A minibinder at the strand surface of RraB

A tyrosine stands on a strand of the ribonuclease E inhibitor RraB from Paenibacillus, offering a partner both an aromatic face and a hydrogen-bonding hydroxyl. Acidic residues and further tyrosines lie around it. This site was the target of a 91-residue minibinder. All structures and outcomes described here were computed predictions, and none was measured in a laboratory.

Target sequence: MRIGILIVLILLTGCSGNYNSMQKTSEDKVSLEQYFYSQSEEQLKKLHEKLATEGYQVSEQISYEHNGKTEWSFYSTKEVNRNEISQEDVKAENHAKQFEVNYDGHGFSLED

Starting binder: QNTPNYHIDVGADDGKSGSHRFRLTVKDKKTGEEREVYAIAYKKEDPKDENKPEYDLYIYIKEGNKLVLFKDDIKVKSKEEALAVVLKEIQ

Structure prediction before any mutation:
Amino acid sequence: MRIGILIVLILLTGCSGNYNSMQKTSEDKVSLEQYFYSQSEEQLKKLHEKLATEGYQVSEQISYEHNGKTEWSFYSTKEVNRNEISQEDVKAENHAKQFEVNYDGHGFSLED
Amino acid sequence: QNTPNYHIDVGADDGKSGSHRFRLTVKDKKTGEEREVYAIAYKKEDPKDENKPEYDLYIYIKEGNKLVLFKDDIKVKSKEEALAVVLKEIQ
């Protein structure tokens, strides 16, 4: 039983993924950022605390006004191999569902 | 990004609905003061021309743990235009 859709797994996760169509070794790592937000400060705080205990680095939780409503957000950072990004997106969606918050995709940390 | 007066580090990514997010750290070269700027270009659902997406850009300045609205409702047509406007407005 093989995963015969490996090529599809690199399809534009986060809309701007690495487009290298040839397989390279997976030893290269990236600093993956994942973004979460909610109109519920309490639920987002719970997710923030859980991710911090599971080995993610988490940013400060911040608030802002959008369309007359207060939202809260933070992002997590984790070093992953490029081939793990799809799995991390799925994990983030599941975490968001569990805590009834929103997952808004991923990005990569700035180096400078 | 370096300008004559600032060092600017830019992080950019896309939201799931086609929005564009920017996180900028702006450091004044003379004073060393740093500001964090967040910007979001929200994709409009019904563009006037279906071949040309339209966005509403909002720019916030971080103050403590709160983002304070700095500029709002700026019309832009691409991720690249959005970033260019943000860089212009924060300098």

Residues below belong to the binder unless assigned to the target. In the starting model, which was the first working design, that tyrosine, target Tyr35, hydrogen-bonded to Asp13 and Arg23. Lys16, Arg21, Arg23 and Lys62 formed salt bridges with target Glu93, Asp104, Glu33 and Glu60, respectively.

In the mutant carrying p.Asp13Glu and p.Arg23His, interaction with the target was predicted to be disfavoured. Both original residues, on the second and third strands, had engaged target Tyr35, and the mutant could not be placed reliably. Histidine is shorter than arginine and usually neutral, so it may have forfeited the bridge to target Glu33.

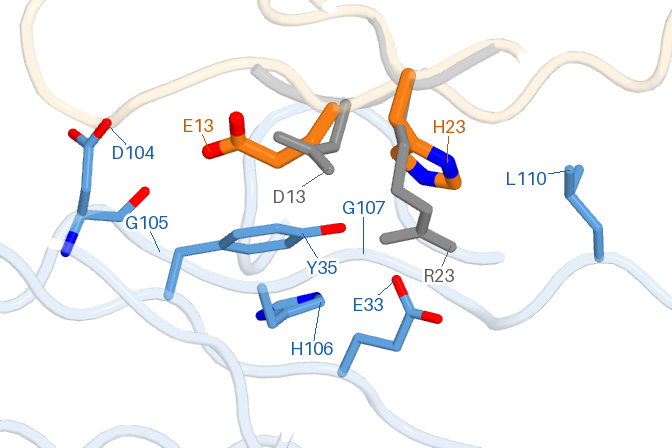
The p.Asp13Glu and p.Arg23His mutant is laid onto the earlier pose near target Glu33 and Tyr35, with old side chains gray, new ones orange and target residues blue. Dashes in these pictures mark polar contacts in a single prediction; the description keeps to bonds found in a majority of the models.

With p.Arg23Lys and p.Tyr42Val in place, the modelled binder appeared to underperform the working design. No dependable binding arrangement emerged. Lysine kept the charge of Arg23 without its broad hydrogen-bonding group, while valine removed a fourth-strand ring that had rested against target His66. Either loss could have mattered.

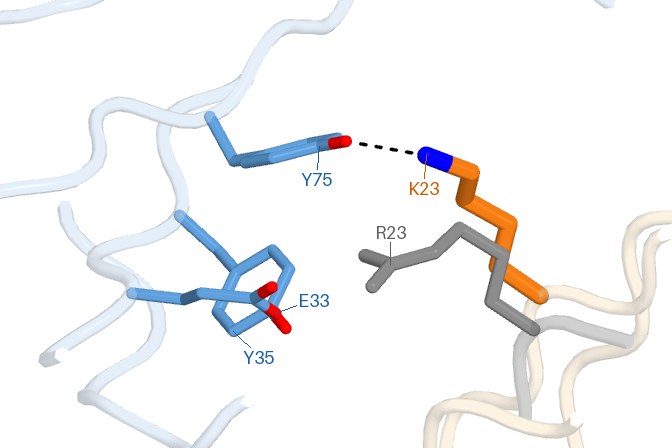
The p.Arg23Lys edit is shown with target Glu33, Tyr35 and Tyr75.

The p.Gly64Asn and p.Lys66Arg mutant was expected to bind less strongly. Gly64 in a loop and Lys66 on the sixth strand had only grazed target Glu60 and Ser63, and the mutant's placement was uncertain. Such faint contacts did not explain the decline.

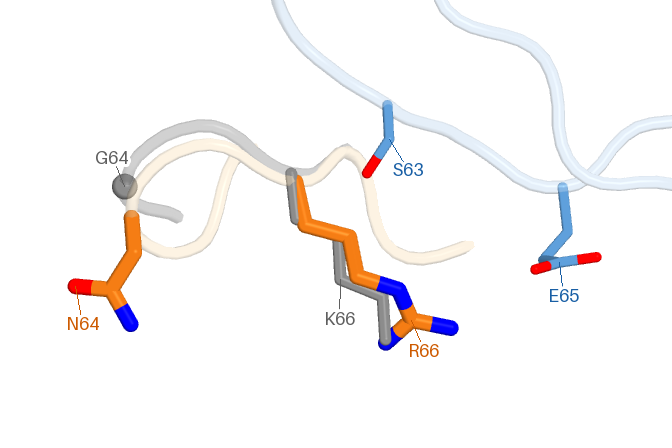
The p.Lys66Arg and p.Gly64Asn edits appear beside target Ser63 and Glu65.

Against the target, the p.Asp13Ile and p.Lys75Thr form was predicted to perform better than the working design. Asp13 had hydrogen-bonded to target Tyr35 but held a negative charge near target Glu33. In a shifted pose, isoleucine lay against target Tyr35, Gly105, His106 and Gly107, while Ile40 met target Tyr64 and Lys16 stopped packing against target Asp104. Trading repulsion for nonpolar contact was the likely benefit, since position 75 made no lasting contact, although the edits were not separated. Both were carried forward.

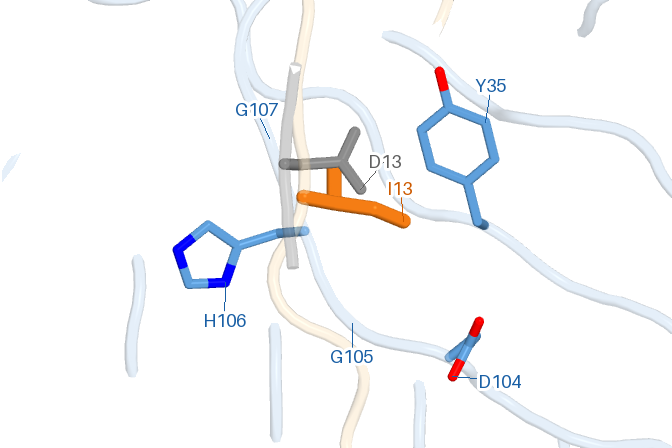
The p.Asp13Ile edit is shown with target Tyr35 and Asp104 through Gly107.

Next came p.Tyr60Leu with p.Lys66Arg, and predicted affinity worsened greatly. Tyr60, on the fifth strand, had pressed against target Tyr64 and hydrogen-bonded to the backbone of target Glu65. Leucine has neither ring nor hydroxyl, which may explain why no convincing pose remained, though p.Lys66Arg had also featured in an earlier decline.

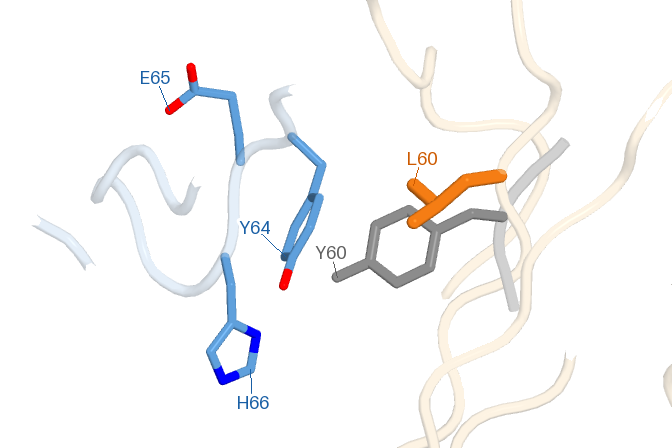
The p.Tyr60Leu edit is drawn with target Tyr64, Glu65 and His66.

Under p.Leu67Met, the computed interaction was disfavoured. Leu67, on the sixth strand, had touched target Ile62 and Tyr64. Methionine preserved the former contact and a backbone hydrogen bond with target Ser63 but lost the tyrosine, suggesting that branched leucine fitted this surface better.

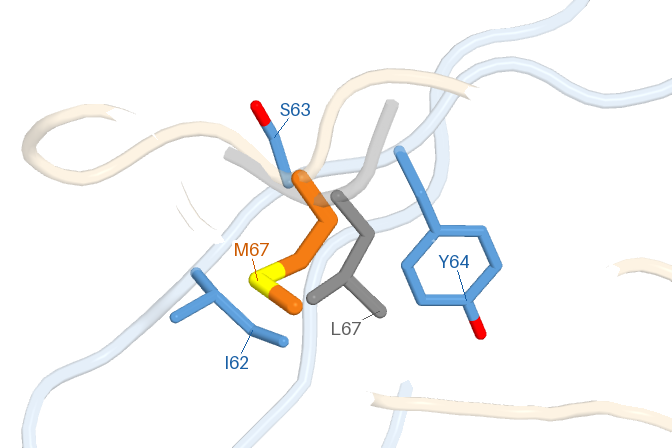
The p.Leu67Met edit appears with target Ile62, Ser63 and Tyr64.

With p.Tyr42Met in place, the binder was predicted to fall far short of the working design. Tyr42 had leaned on target His66, and this edit alone left the complex without a reliable pose. A flexible chain apparently could not replace a flat ring against the histidine.

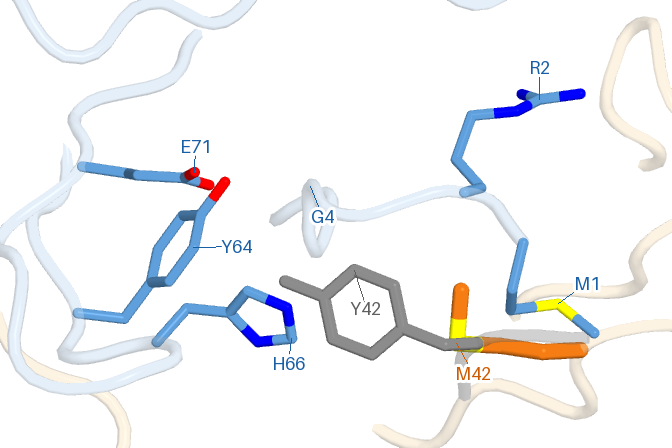
The p.Tyr42Met edit is shown near target Tyr64, His66 and Glu71.

The p.Arg23Glu mutant was expected to bind less strongly. Arginine had bridged to target Glu33, hydrogen-bonded to target Tyr35 and packed against target Tyr75 and Leu110. Glutamate merely brushed target Tyr75, consistent with an acid being unable to serve an acidic partner.

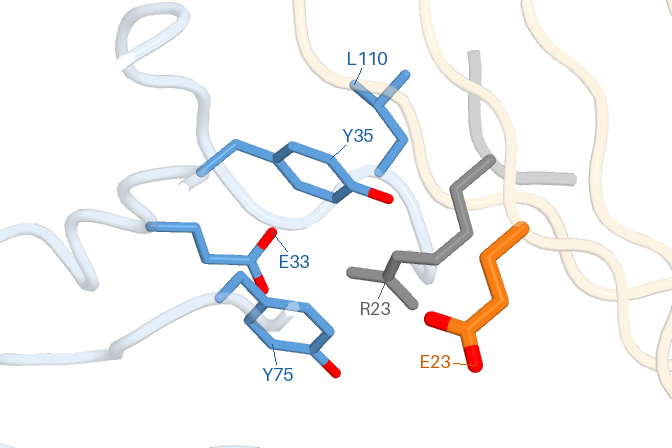
The p.Arg23Glu edit is drawn among target Glu33, Tyr35, Tyr75 and Leu110.

The p.Asp14Thr and p.Arg21Tyr form performed far worse than the working design in the prediction. On the third strand, the salt bridge from Arg21 to target Asp104 became a tyrosine hydrogen bond, while loop position 14 stayed marginal. The pose moved, separating Ile13 from target His106 and Lys16 from target Tyr103. Lost charge pairing was a plausible cause, but neither edit was tried alone.

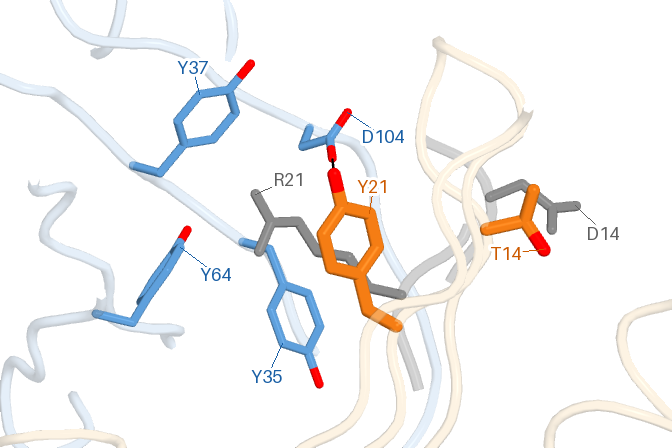
The p.Arg21Tyr and p.Asp14Thr edits appear with target Tyr35, Tyr37, Tyr64 and Asp104.

The next mutant combined p.Val10Ile and p.Ile13Glu, and computed affinity worsened. Position 10 only skimmed target Leu110 in either form. Glu13 retained much of the isoleucine's packing but brought its charge close to target Asp104, and Arg23 lost its hydrogen bond to target Tyr35. As with Asp13, an acid seemed poorly suited to these acidic surroundings.

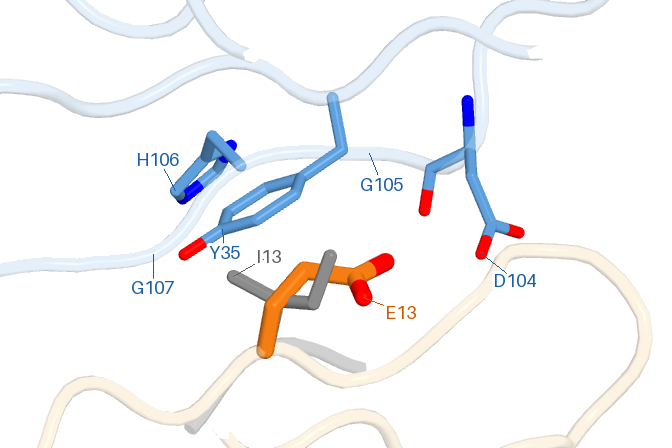
The p.Ile13Glu edit is shown with target Tyr35 and Asp104 through Gly107.

Under p.Lys16Leu, the predicted interaction was essentially unaffected. This loop residue gave up its salt bridge to target Glu93, stayed against target Tyr103 and gained a backbone hydrogen bond to target Asp104. The changes may have balanced, and the edit was not kept.

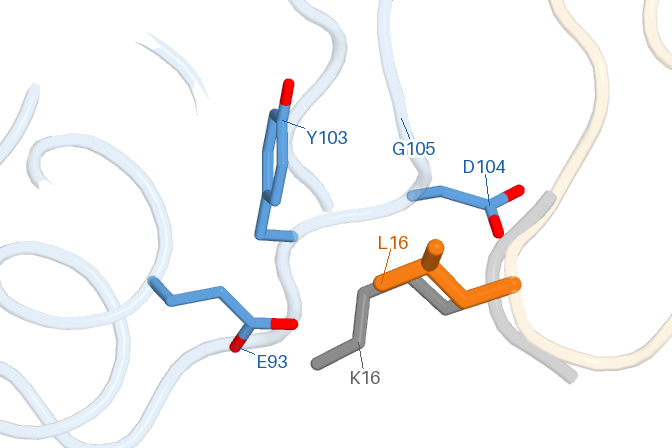
The p.Lys16Leu edit is drawn beside target Glu93, Tyr103 and Asp104.

With p.Gly15Lys and p.Tyr42Leu in place, the modelled binder appeared to underperform the working design severely. It had no trustworthy pose. Loop residue Gly15 had scarcely met target Asp104, whereas removing the ring beside target His66 echoed the earlier replacements of Tyr42. Losing glycine's flexibility could also have contributed.

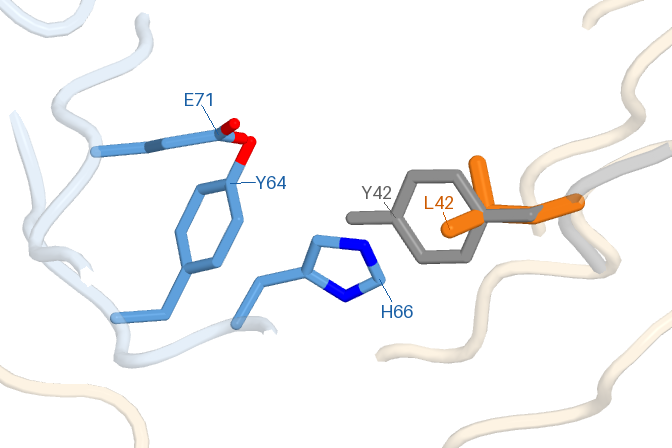
The p.Tyr42Leu edit is laid onto the earlier pose near target Tyr64, His66 and Glu71.

The p.Ser19Arg and p.Arg23Phe mutant was expected to bind about as strongly as the working design. Phe23 lay against target Tyr35 without the arginine's polar bonds. Loop position 19, formerly just brushing target Asp104, now reached target Tyr37 and formed a salt bridge with target Glu71 in a shifted pose. The new bridge perhaps offset the lost one. Neither edit was retained.

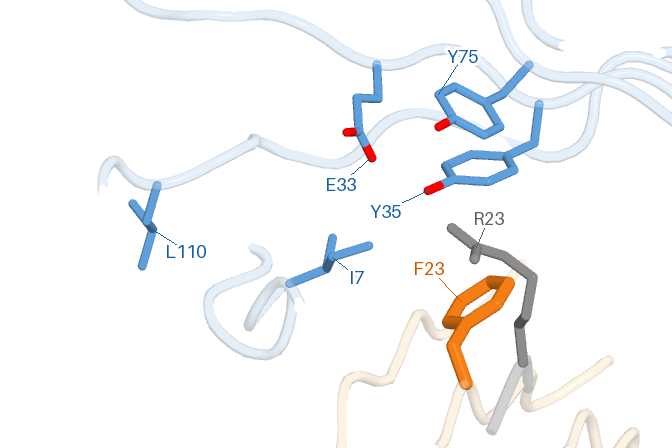
The p.Arg23Phe edit appears with target Glu33, Tyr35, Tyr75 and Leu110.

Against the target, the p.Lys16Tyr and p.Lys62Asn form was predicted to perform worse. Tyr16 packed against target Glu93, Tyr103 and Gly105 but reduced the salt bridge with that glutamate to a hydrogen bond. On the fifth strand, Asn62 lost the bridge to target Glu60. Removing positive charge opposite an acidic surface may have been the cost.

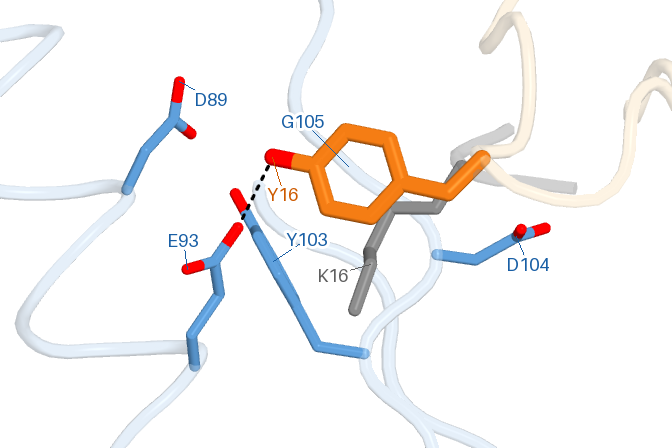
The p.Lys16Tyr edit is shown with target Glu93, Tyr103 and Gly105.

Then came p.Arg21Lys with p.Arg23His, and predicted affinity worsened. Lys21 still paired with target Asp104 but no longer packed against it. His23 hydrogen-bonded to target Glu33 and Tyr35 without a salt bridge. New contacts from Val10 and Lys16 apparently did not make up for the arginines.

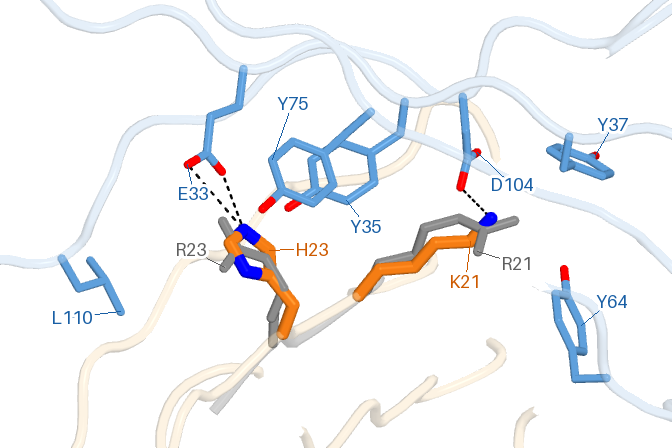
The p.Arg23His and p.Arg21Lys edits are drawn with target Glu33, Tyr35, Tyr75 and Asp104.

Under p.Gly11Ile and p.Lys79Met, the computed interaction was favoured. Gly11, on the second strand, had hardly reached target Leu110, whereas isoleucine covered target Tyr35, Gly107, Phe108 and Ser109. Its neighbours Val10 and Ala12 settled against target Leu110, and Ala12 gained a backbone hydrogen bond with target Phe108. Helical position 79 made no steady contact, so the benefit probably came from filling space at position 11. Both edits entered the working design.

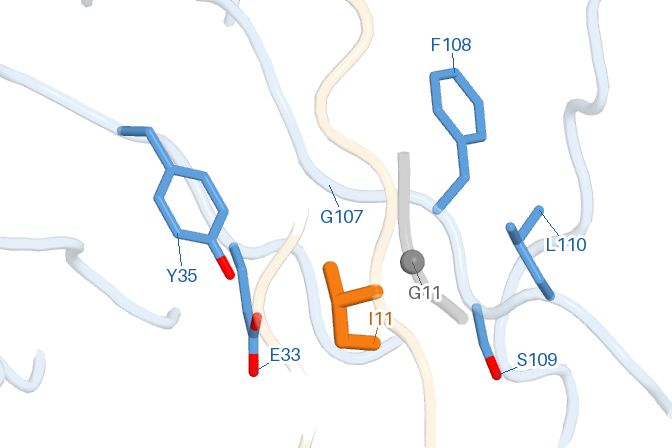
The p.Gly11Ile edit appears beside target Tyr35 and Gly107 through Leu110.

With p.Tyr38Trp in place, the binder was predicted to outbind the working design. Tyr38, on the fourth strand, had rested on target Ile62, and the larger indole kept that contact while extending to target Tyr35. Gly15 and Lys16 also gained backbone hydrogen bonds to target Asp104. The broader ring plausibly joined neighbouring patches of the interface, and the edit was kept.

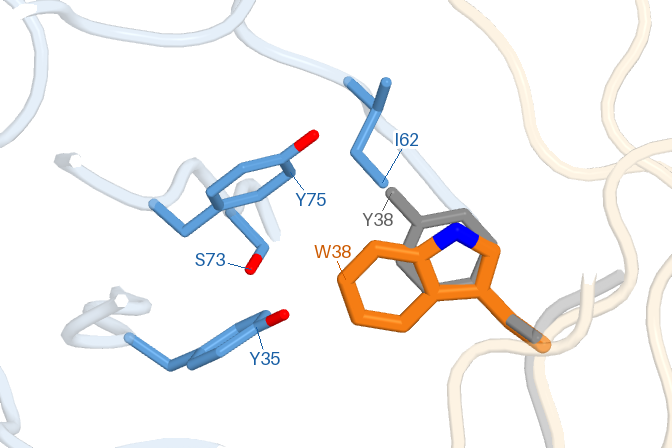
The p.Tyr38Trp edit is shown with target Tyr35, Ile62, Ser73 and Tyr75.

The p.Ala12Met mutant was expected to bind far less strongly. Alanine had fitted against target Phe108 and Leu110, its backbone bonded to the former. Methionine lost these contacts and touched target Leu11 instead, while the backbone bonds from Gly15 and Lys16 to target Asp104 disappeared. The longer side chain probably prevented close strand pairing.

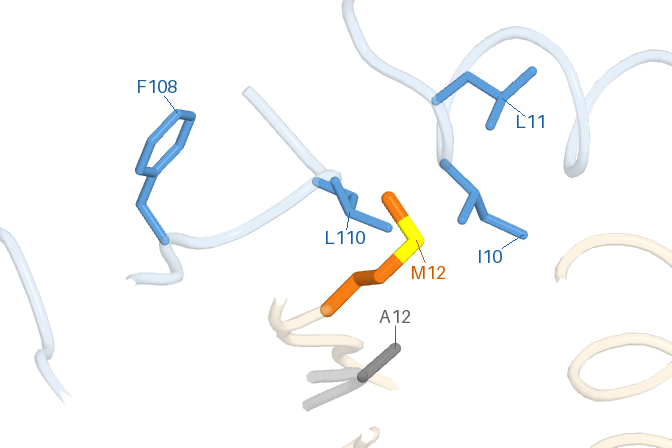
The p.Ala12Met edit is drawn with target Leu11, Phe108 and Leu110.

The best design overall carried p.Gly11Ile, p.Asp13Ile, p.Tyr38Trp, p.Lys75Thr and p.Lys79Met. It was predicted to bind far better than the starting binder, with a confidently modelled interface.

Final binder: QNTPNYHIDVIAIDGKSGSHRFRLTVKDKKTGEEREVWAIAYKKEDPKDENKPEYDLYIYIKEGNKLVLFKDDITVKSMEEALAVVLKEIQ

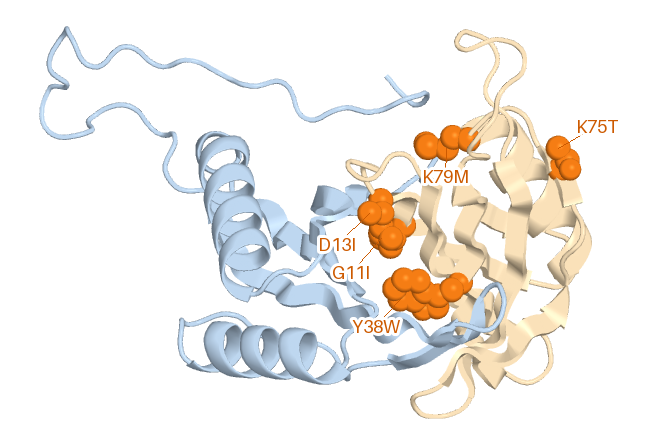
The whole final complex shows the target in pale blue and the binder in pale orange, with side chains that differ from the start as orange spheres.

For this target, the predictions favoured a binder strand paired with the backbone at target Phe108 and Leu110, bearing nonpolar isoleucines at positions 11 and 13 and a small alanine between them. They favoured a broad aromatic at 38 spanning target Tyr35 and Ile62, tyrosines at 42 and 60 against target His66 and Tyr64, and leucine at 67. Arginines at 21 and 23 suited the target's acids, although phenylalanine at 23 was tolerated alongside arginine at 19, and position 16 accepted leucine. They disfavoured acids at 13 or 23, methionine's bulk at 12, and every nonaromatic replacement tried at 42.